Client: The target is a STAS-like domain-containing protein, with this sequence: MKINILDIINSNLATNIEDGINVFNAIKEINPDSLILSFEGIKRISTAFLNESIGQYALIYNNVNTNNFVFPEDKPMFKFKVEDIIENALLGDQYDELVDNMIVSL

The starting design is a 73-residue minibinder: GYRLNPDVKRFKSEEAARAAIERLAAQPGIEVLEVEVYDDSEVEPGYALVIDVAIKDPKGRPRALELKVRKAN

Here is the predicted structure of the unmutated complex.
Amino acid sequence: MKINILDIINSNLATNIEDGINVFNAIKEINPDSLILSFEGIKRISTAFLNESIGQYALIYNNVNTNNFVFPEDKPMFKFKVEDIIENALLGDQYDELVDNMIVSL
Amino acid sequence: GYRLNPDVKRFKSEEAARAAIERLAAQPGIEVLEVEVYDDSEVEPGYALVIDVAIKDPKGRPRALELKVRKAN
Repeated sequence: MKINILDIINSNLATNIEDGINVFNAIKEINPDSLILSFEGIKRISTAFLNESIGQYALIYNNVNTNNFVFPEDKPMFKFKVEDIIENALLGDQYDELVDNMIVSL
Repeated sequence: GYRLNPDVKRFKSEEAARAAIERLAAQPGIEVLEVEVYDDSEVEPGYALVIDVAIKDPKGRPRALELKVRKAN
């Protein structure tokens, strides 16, 4: 059950909400244990895209992780962004308290 | 801030955004792991650059910030 984001959005820029919704709709019925989500061919991802795709997916399933995800070797930031989105979705309001304590100084 | 809270900060210039990263890096318990810069002038209206910053927070948790830099006008 490998899902290639590039094939879903027909673009190497994963930066808008509509593309995020399309990815979510493609993966929402796949159990996290069976999903291989691939970012190969993607040059840019945004928080807006990730919230609507992987963030929404993590709200449905409480065992989402990146162990089966495929990231381009030259894009180490992608895994960081995806892991942050997943953690944010799983912690909910508790995540906000942690972020407020750390980020408010910016 | 919510389960889908974007860690997005908006800046008037690249210099301002980089100064904020320096202040963040100087805070106790913060480790900056990665900084990537993208030219998004044709991707998101009103912004010229996006800077992705990966950090480790004081509890060792990975966090990702997305800093948006306004066009120079």

How does it sit on the target?

Consultant: All structures and outcomes here are computed predictions, and real binding may differ. The binder lays its strands against a largely helical surface. Its Leu33, Ala54 and Ala64 cover a patch formed by target Met77, Phe80 and Lys81. Binder Asp52 and Glu66 form salt bridges with target Lys81, while binder Arg63 pairs with target Asp84. Each replacement is made in the best design so far, which we can call the template.

Client: Relative to the template, is Lys9→Arg predicted to bind more tightly or more loosely?

Consultant: Neither; predicted affinity is about the same. In the binder's first strand, lysine rests against target Ile103 and Leu106. Arginine keeps the former contact and trades the latter for a salt bridge with target Asp100, apparently an even exchange. The template stays.

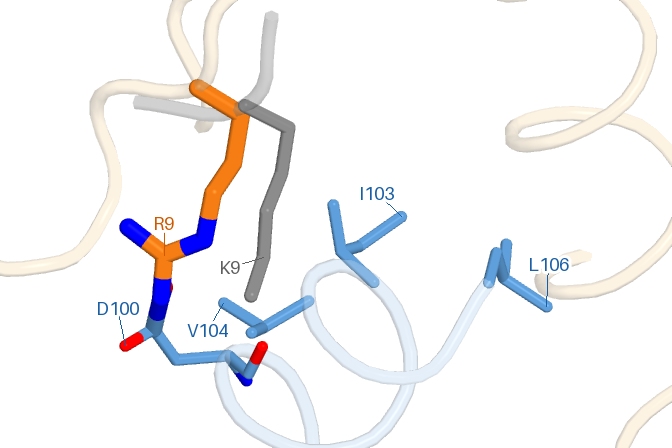
Lys9→Arg, with the old side chain in gray, the new one in orange, and target Asp100, Ile103, Val104 and Leu106 in blue. These views use one predicted model apiece and draw its polar contacts as dashes; some don't hold up in repeat predictions, and the text doesn't count them.

Client: Does Tyr38→His show enhanced affinity in the predictions?

Consultant: No, comparable, so tyrosine stays. Either ring on the second strand lies against target Arg44. That arginine gains a salt bridge with binder Asp52 and loses contact with binder Val50.

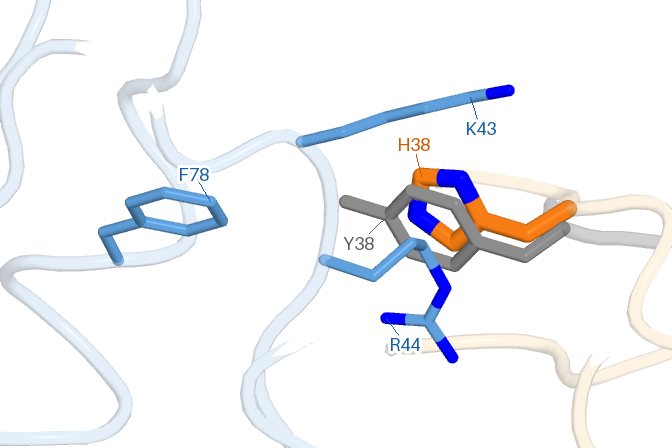
Tyr38→His with target Lys43, Arg44 and Phe78.

Client: Gain, loss or no change from Ile55→Leu?

Consultant: No change in expected binding. This third-strand isoleucine has no lasting target contact, and leucine only grazes target Met102. Reshaping a hydrophobic side chain here seems to offer little, and it is not kept.

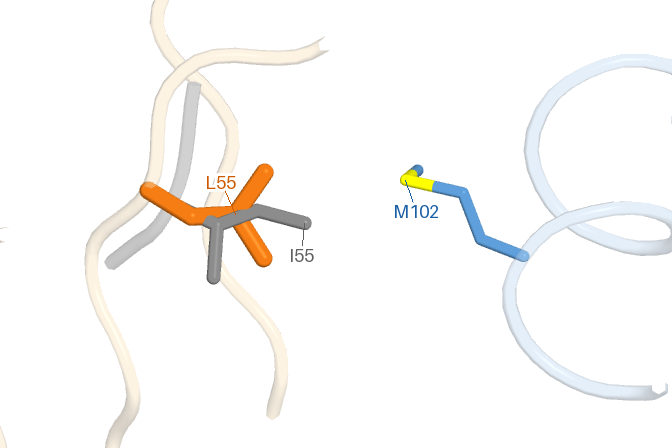
Ile55→Leu with target Met102.

Client: If Tyr2→Glu were the only difference from the template, would binding remain the same?

Consultant: Yes, it is predicted to. The loop tyrosine only brushes the target, around Asn88 and Asp96, and glutamate is similarly marginal beside target Gln56. Binder Arg3 gains a salt bridge with target Asp96, without evident benefit. The template stands.

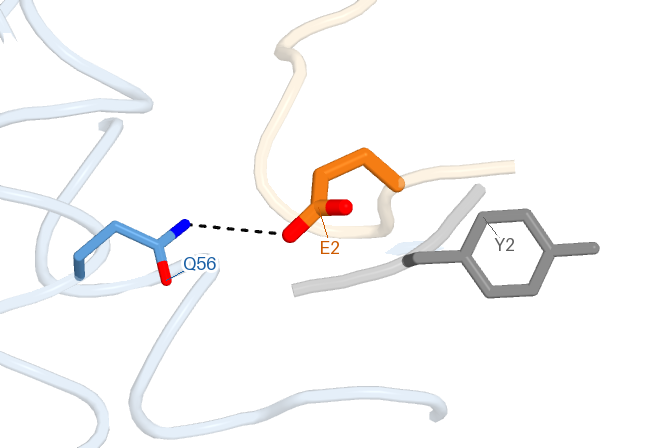
Tyr2→Glu with target Gln56, the old binder overlaid on the new pose.

Client: True or false: Val50→Asp strengthens predicted binding.

Consultant: False; it is essentially unchanged. Valine on the third strand touches target Arg44, and aspartate turns that contact into a salt bridge. The cost of drawing water away from the charges may cancel their attraction. Valine stays.

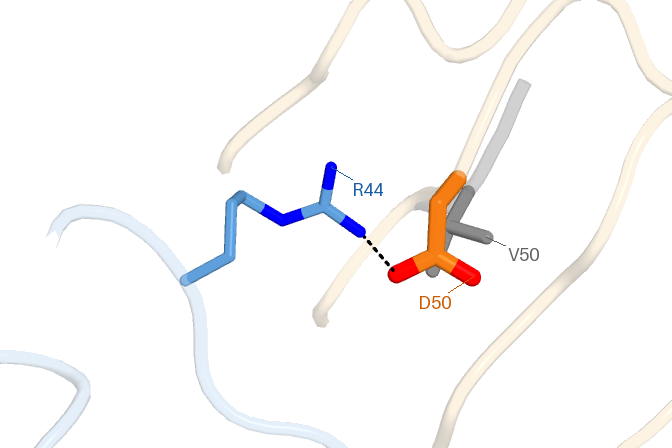
Val50→Asp with target Arg44.

Client: Which better describes the Arg63→Ala design, a stronger binder or a weaker one?

Consultant: A weaker one, by prediction. Arginine on the fourth strand pairs with target Asp84, hydrogen-bonds to target Tyr95, and lies against that ring and target Val99. Alanine has neither the charge nor the reach, which probably explains why the design has no reliable placement on the target. Arginine stays.

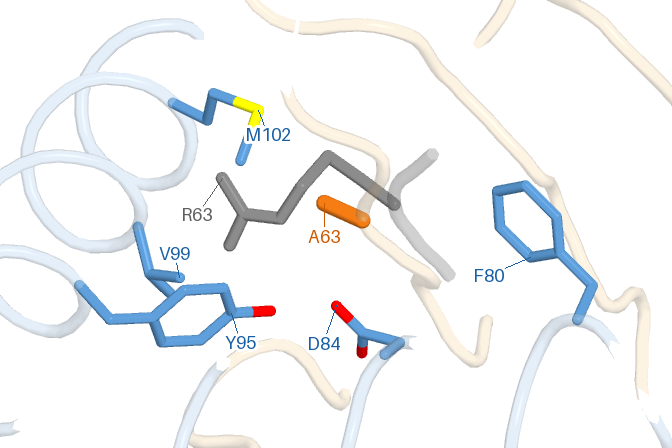
Arg63→Ala with target Phe80, Asp84, Tyr95, Val99 and Met102.

Client: Is Ala64→Leu a tighter or a looser binder than the template?

Consultant: Looser, as modelled, and it is dropped. This fourth-strand alanine sits against target Phe80 and Lys81. With leucine the binding arrangement is uncertain, so its contacts cannot be read, but a larger side chain may hold the strand away from the helix.

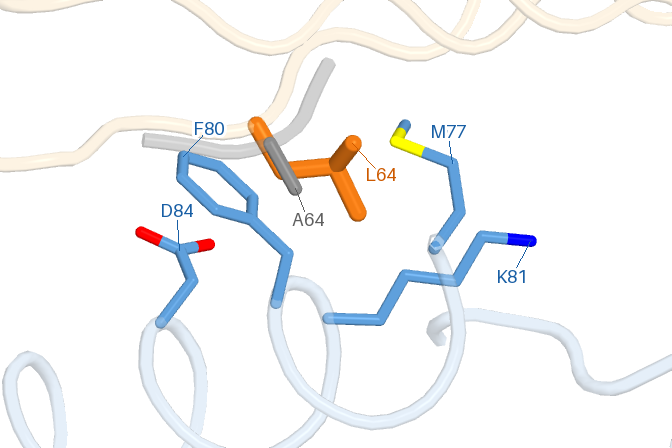
Ala64→Leu with target Met77, Phe80, Lys81 and Asp84.

Client: Does Ala64→Gln enhance affinity?

Consultant: No, predicted affinity is diminished. Alanine's fit against target Phe80 and Lys81 again gives way to an uncertain arrangement. Since a polar and a hydrophobic replacement both fare worse, size is the likely problem. Alanine remains.

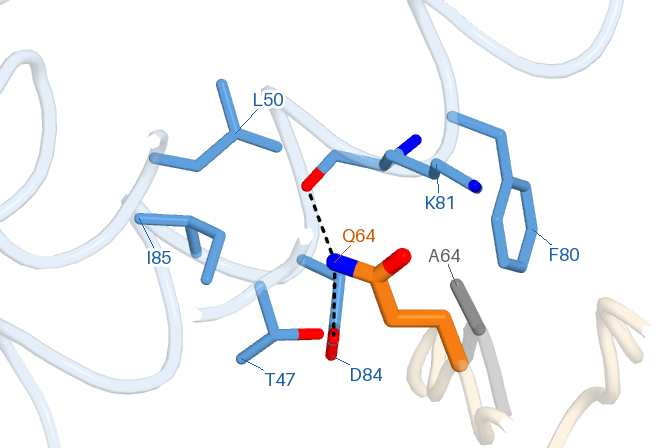
Ala64→Gln with target Thr47, Phe80, Lys81 and Asp84.

Client: Does Tyr2→Met bring a gain, a loss or no change?

Consultant: No change in computed binding. Where tyrosine skims the surface, methionine settles against target Asn51, Gly55 and Leu59. Elsewhere, binder Lys9 gains contact with target Val104, while binder Ile30 loses target Met102. Extra local packing need not improve the whole design, and the template stays.

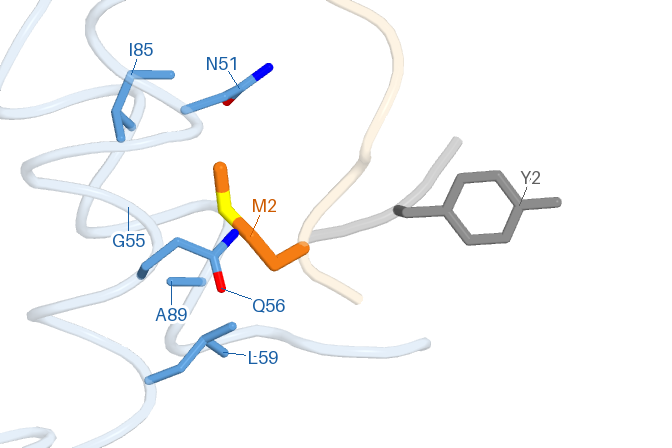
Tyr2→Met with target Asn51, Gly55 and Leu59, the old binder overlaid on the new pose.

Client: With Asp57→Asn as the only difference, would binding stay the same?

Consultant: No, it is predicted to increase. The third-strand aspartate has no stable partner, whereas asparagine hydrogen-bonds to target Asp96 and touches target Val99. The neutral amide plausibly removes repulsion while supplying a hydrogen-bond donor. Binder Arg61 also gains a salt bridge with target Asp84 and a hydrogen bond to target Asn88, though binder Pro62 slips off target Phe80. This design becomes the template.

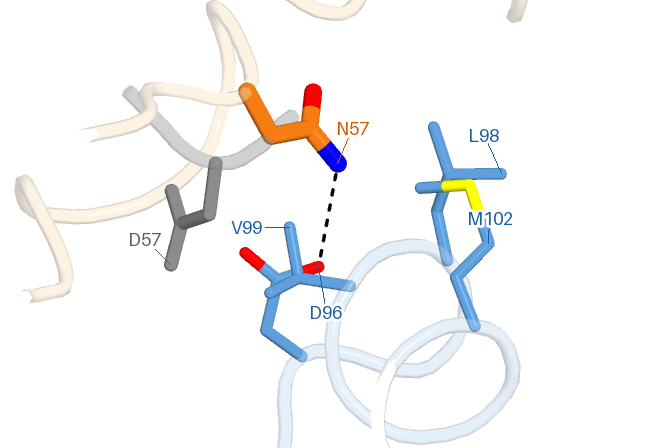
Asp57→Asn with target Asp96, Leu98, Val99 and Met102.

Client: True or false: Glu36→Phe strengthens binding.

Consultant: False; predicted binding gets weaker. Both side chains reach target Met77 from the second strand. Despite some gains elsewhere, binder Glu34 loses target Pro76 and Met77, and binder Leu24 loses target Met102. The bulky ring may disturb neighbouring packing. Glutamate stays.

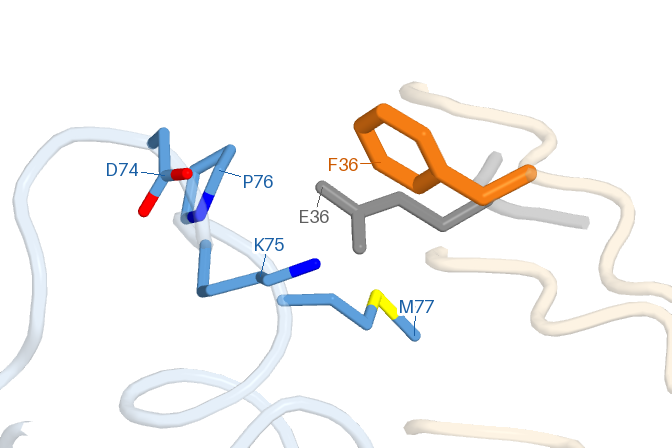
Glu36→Phe with target Asp74, Lys75, Pro76 and Met77.

Client: Is Glu66→His better described as a stronger binder or a weaker one?

Consultant: A far weaker one in the predictions, so it is discarded. Glutamate on the fourth strand hydrogen-bonds to both the backbone and side chain of target Thr47, and pairs with target Lys81. A mostly neutral histidine ring probably cannot reproduce that carboxylate network, and no dependable pose emerges.

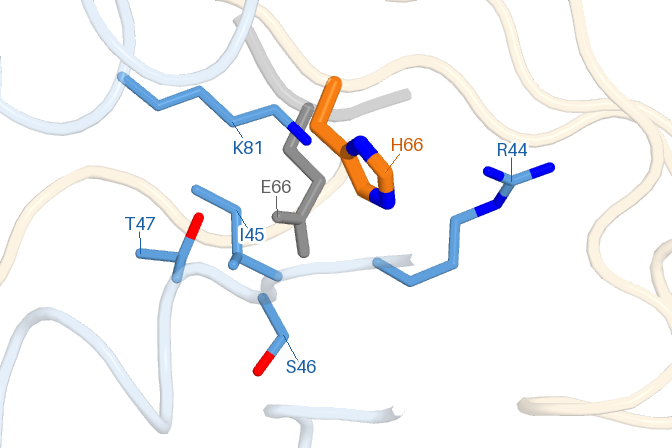
Glu66→His with target Arg44, Ser46, Thr47 and Lys81.

Client: Tighter or looser with Pro62→Ile?

Consultant: Tighter, as predicted. In the template, this fourth-strand proline only skirts target Asp84 and Glu87. Isoleucine meets target Phe80, and binder Ile55 gains contact with target Val99, although contacts with target Pro76 and Leu13 are lost. A branched hydrophobic residue likely suits both the strand and the aromatic ring. The replacement joins Asn57 in the template.

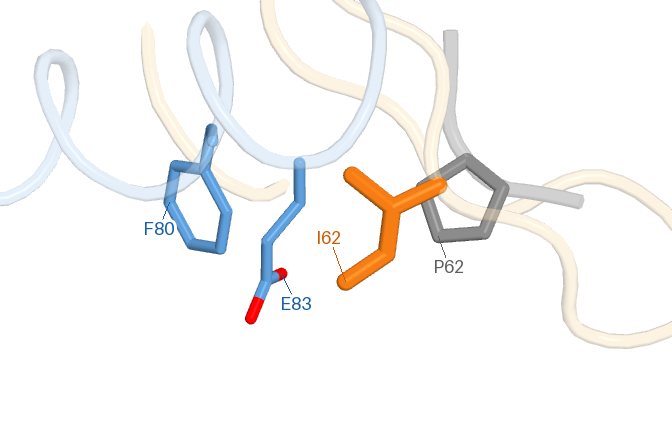
Pro62→Ile with target Phe80 and Glu83.

Client: Does Asn5→Gly show enhanced affinity over that template?

Consultant: No, computed affinity is diminished. The loop asparagine rests on target Thr47 and hydrogen-bonds to target Asn51. Glycine offers a backbone hydrogen bond to the latter, but loses the packing and may loosen the loop. Asparagine stays.

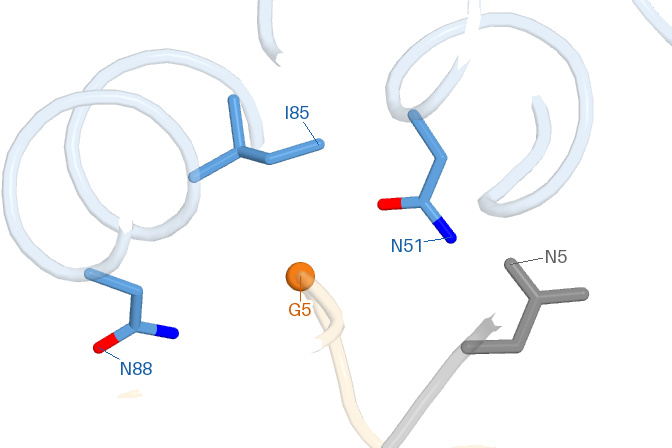
Asn5→Gly with target Asn51, Ile85 and Asn88, the old binder overlaid on the new pose.

Client: Gain, loss or no change from Leu67→Gln?

Consultant: A predicted loss, so leucine is retained. Neither residue has a steady target contact at this fourth-strand position, so the interface does not explain the result. Leucine may support the binder's own fold.

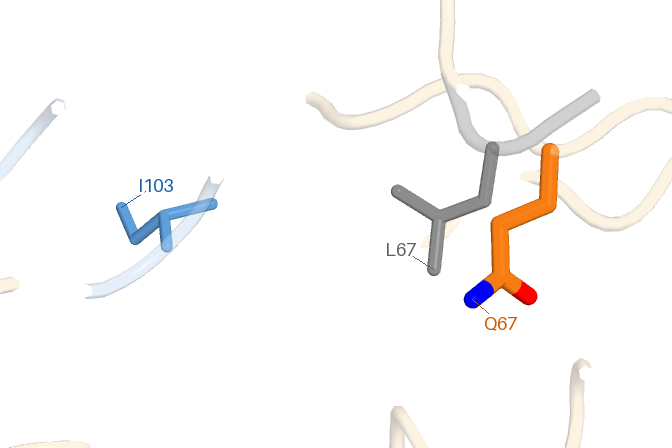
Leu67→Gln with target Ile103.

Client: If Arg70→Leu were the only difference, would binding remain the same?

Consultant: No, it is expected to increase, and the replacement is carried forward. Neither fourth-strand residue holds a contact with the target. Elsewhere, binder Glu36 trades target Met77 for a salt bridge with target Lys75, and binder Glu42 meets target Leu13. Binder Asp40 and Val43 lose target Arg44 and Thr15, respectively. These shifts do not clearly explain the gain.

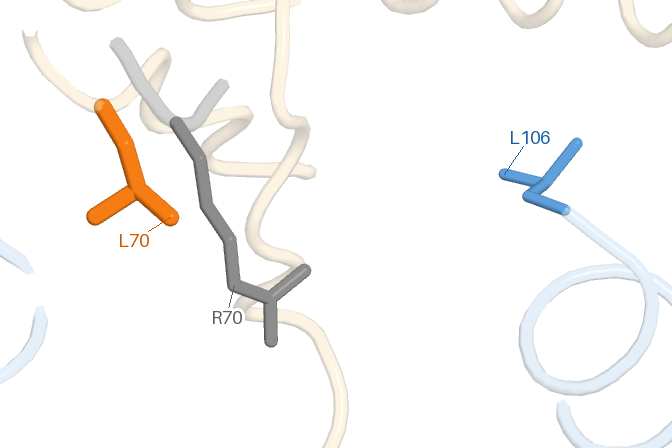
Arg70→Leu with target Leu106.

Client: Which design is best overall?

Consultant: Asp57→Asn + Pro62→Ile + Arg70→Leu, which has a confidently modelled interface and is predicted to bind far better than the start: GYRLNPDVKRFKSEEAARAAIERLAAQPGIEVLEVEVYDDSEVEPGYALVIDVAIKNPKGRIRALELKVLKAN

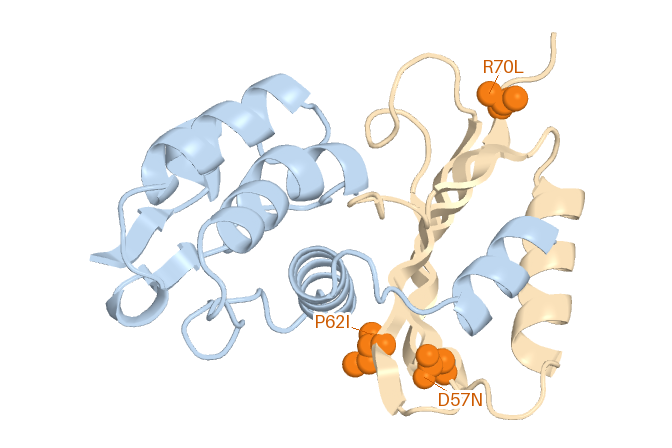
The final complex, with the target in pale blue, the binder in pale orange, and binder Asn57, Ile62 and Leu70 as orange spheres.

Client: What does this target want from a binder?

Consultant: The predictions favor an interface built around the binder's fourth strand. Hydrophobic Ile62 meets target Phe80, and long, positive Arg63 reaches target Asp84, Tyr95 and Asp100. Small Ala64 fits against the helix, while the Glu66 carboxylate links target Arg44, Thr47 and Lys81. Around that core, they favor neutral amides at binder positions 57 and 5, facing target Asp96 and Asn51 respectively, and leucines at 67 and 70, probably for indirect reasons.

The replacements at binder positions 2, 9, 38, 50 and 55 make little predicted difference, even those adding salt bridges. The predictions argue against enlarging Ala64, trimming Arg63 or Asn5, putting phenylalanine at 36 or glutamine at 67, and above all giving up the Glu66 carboxylate.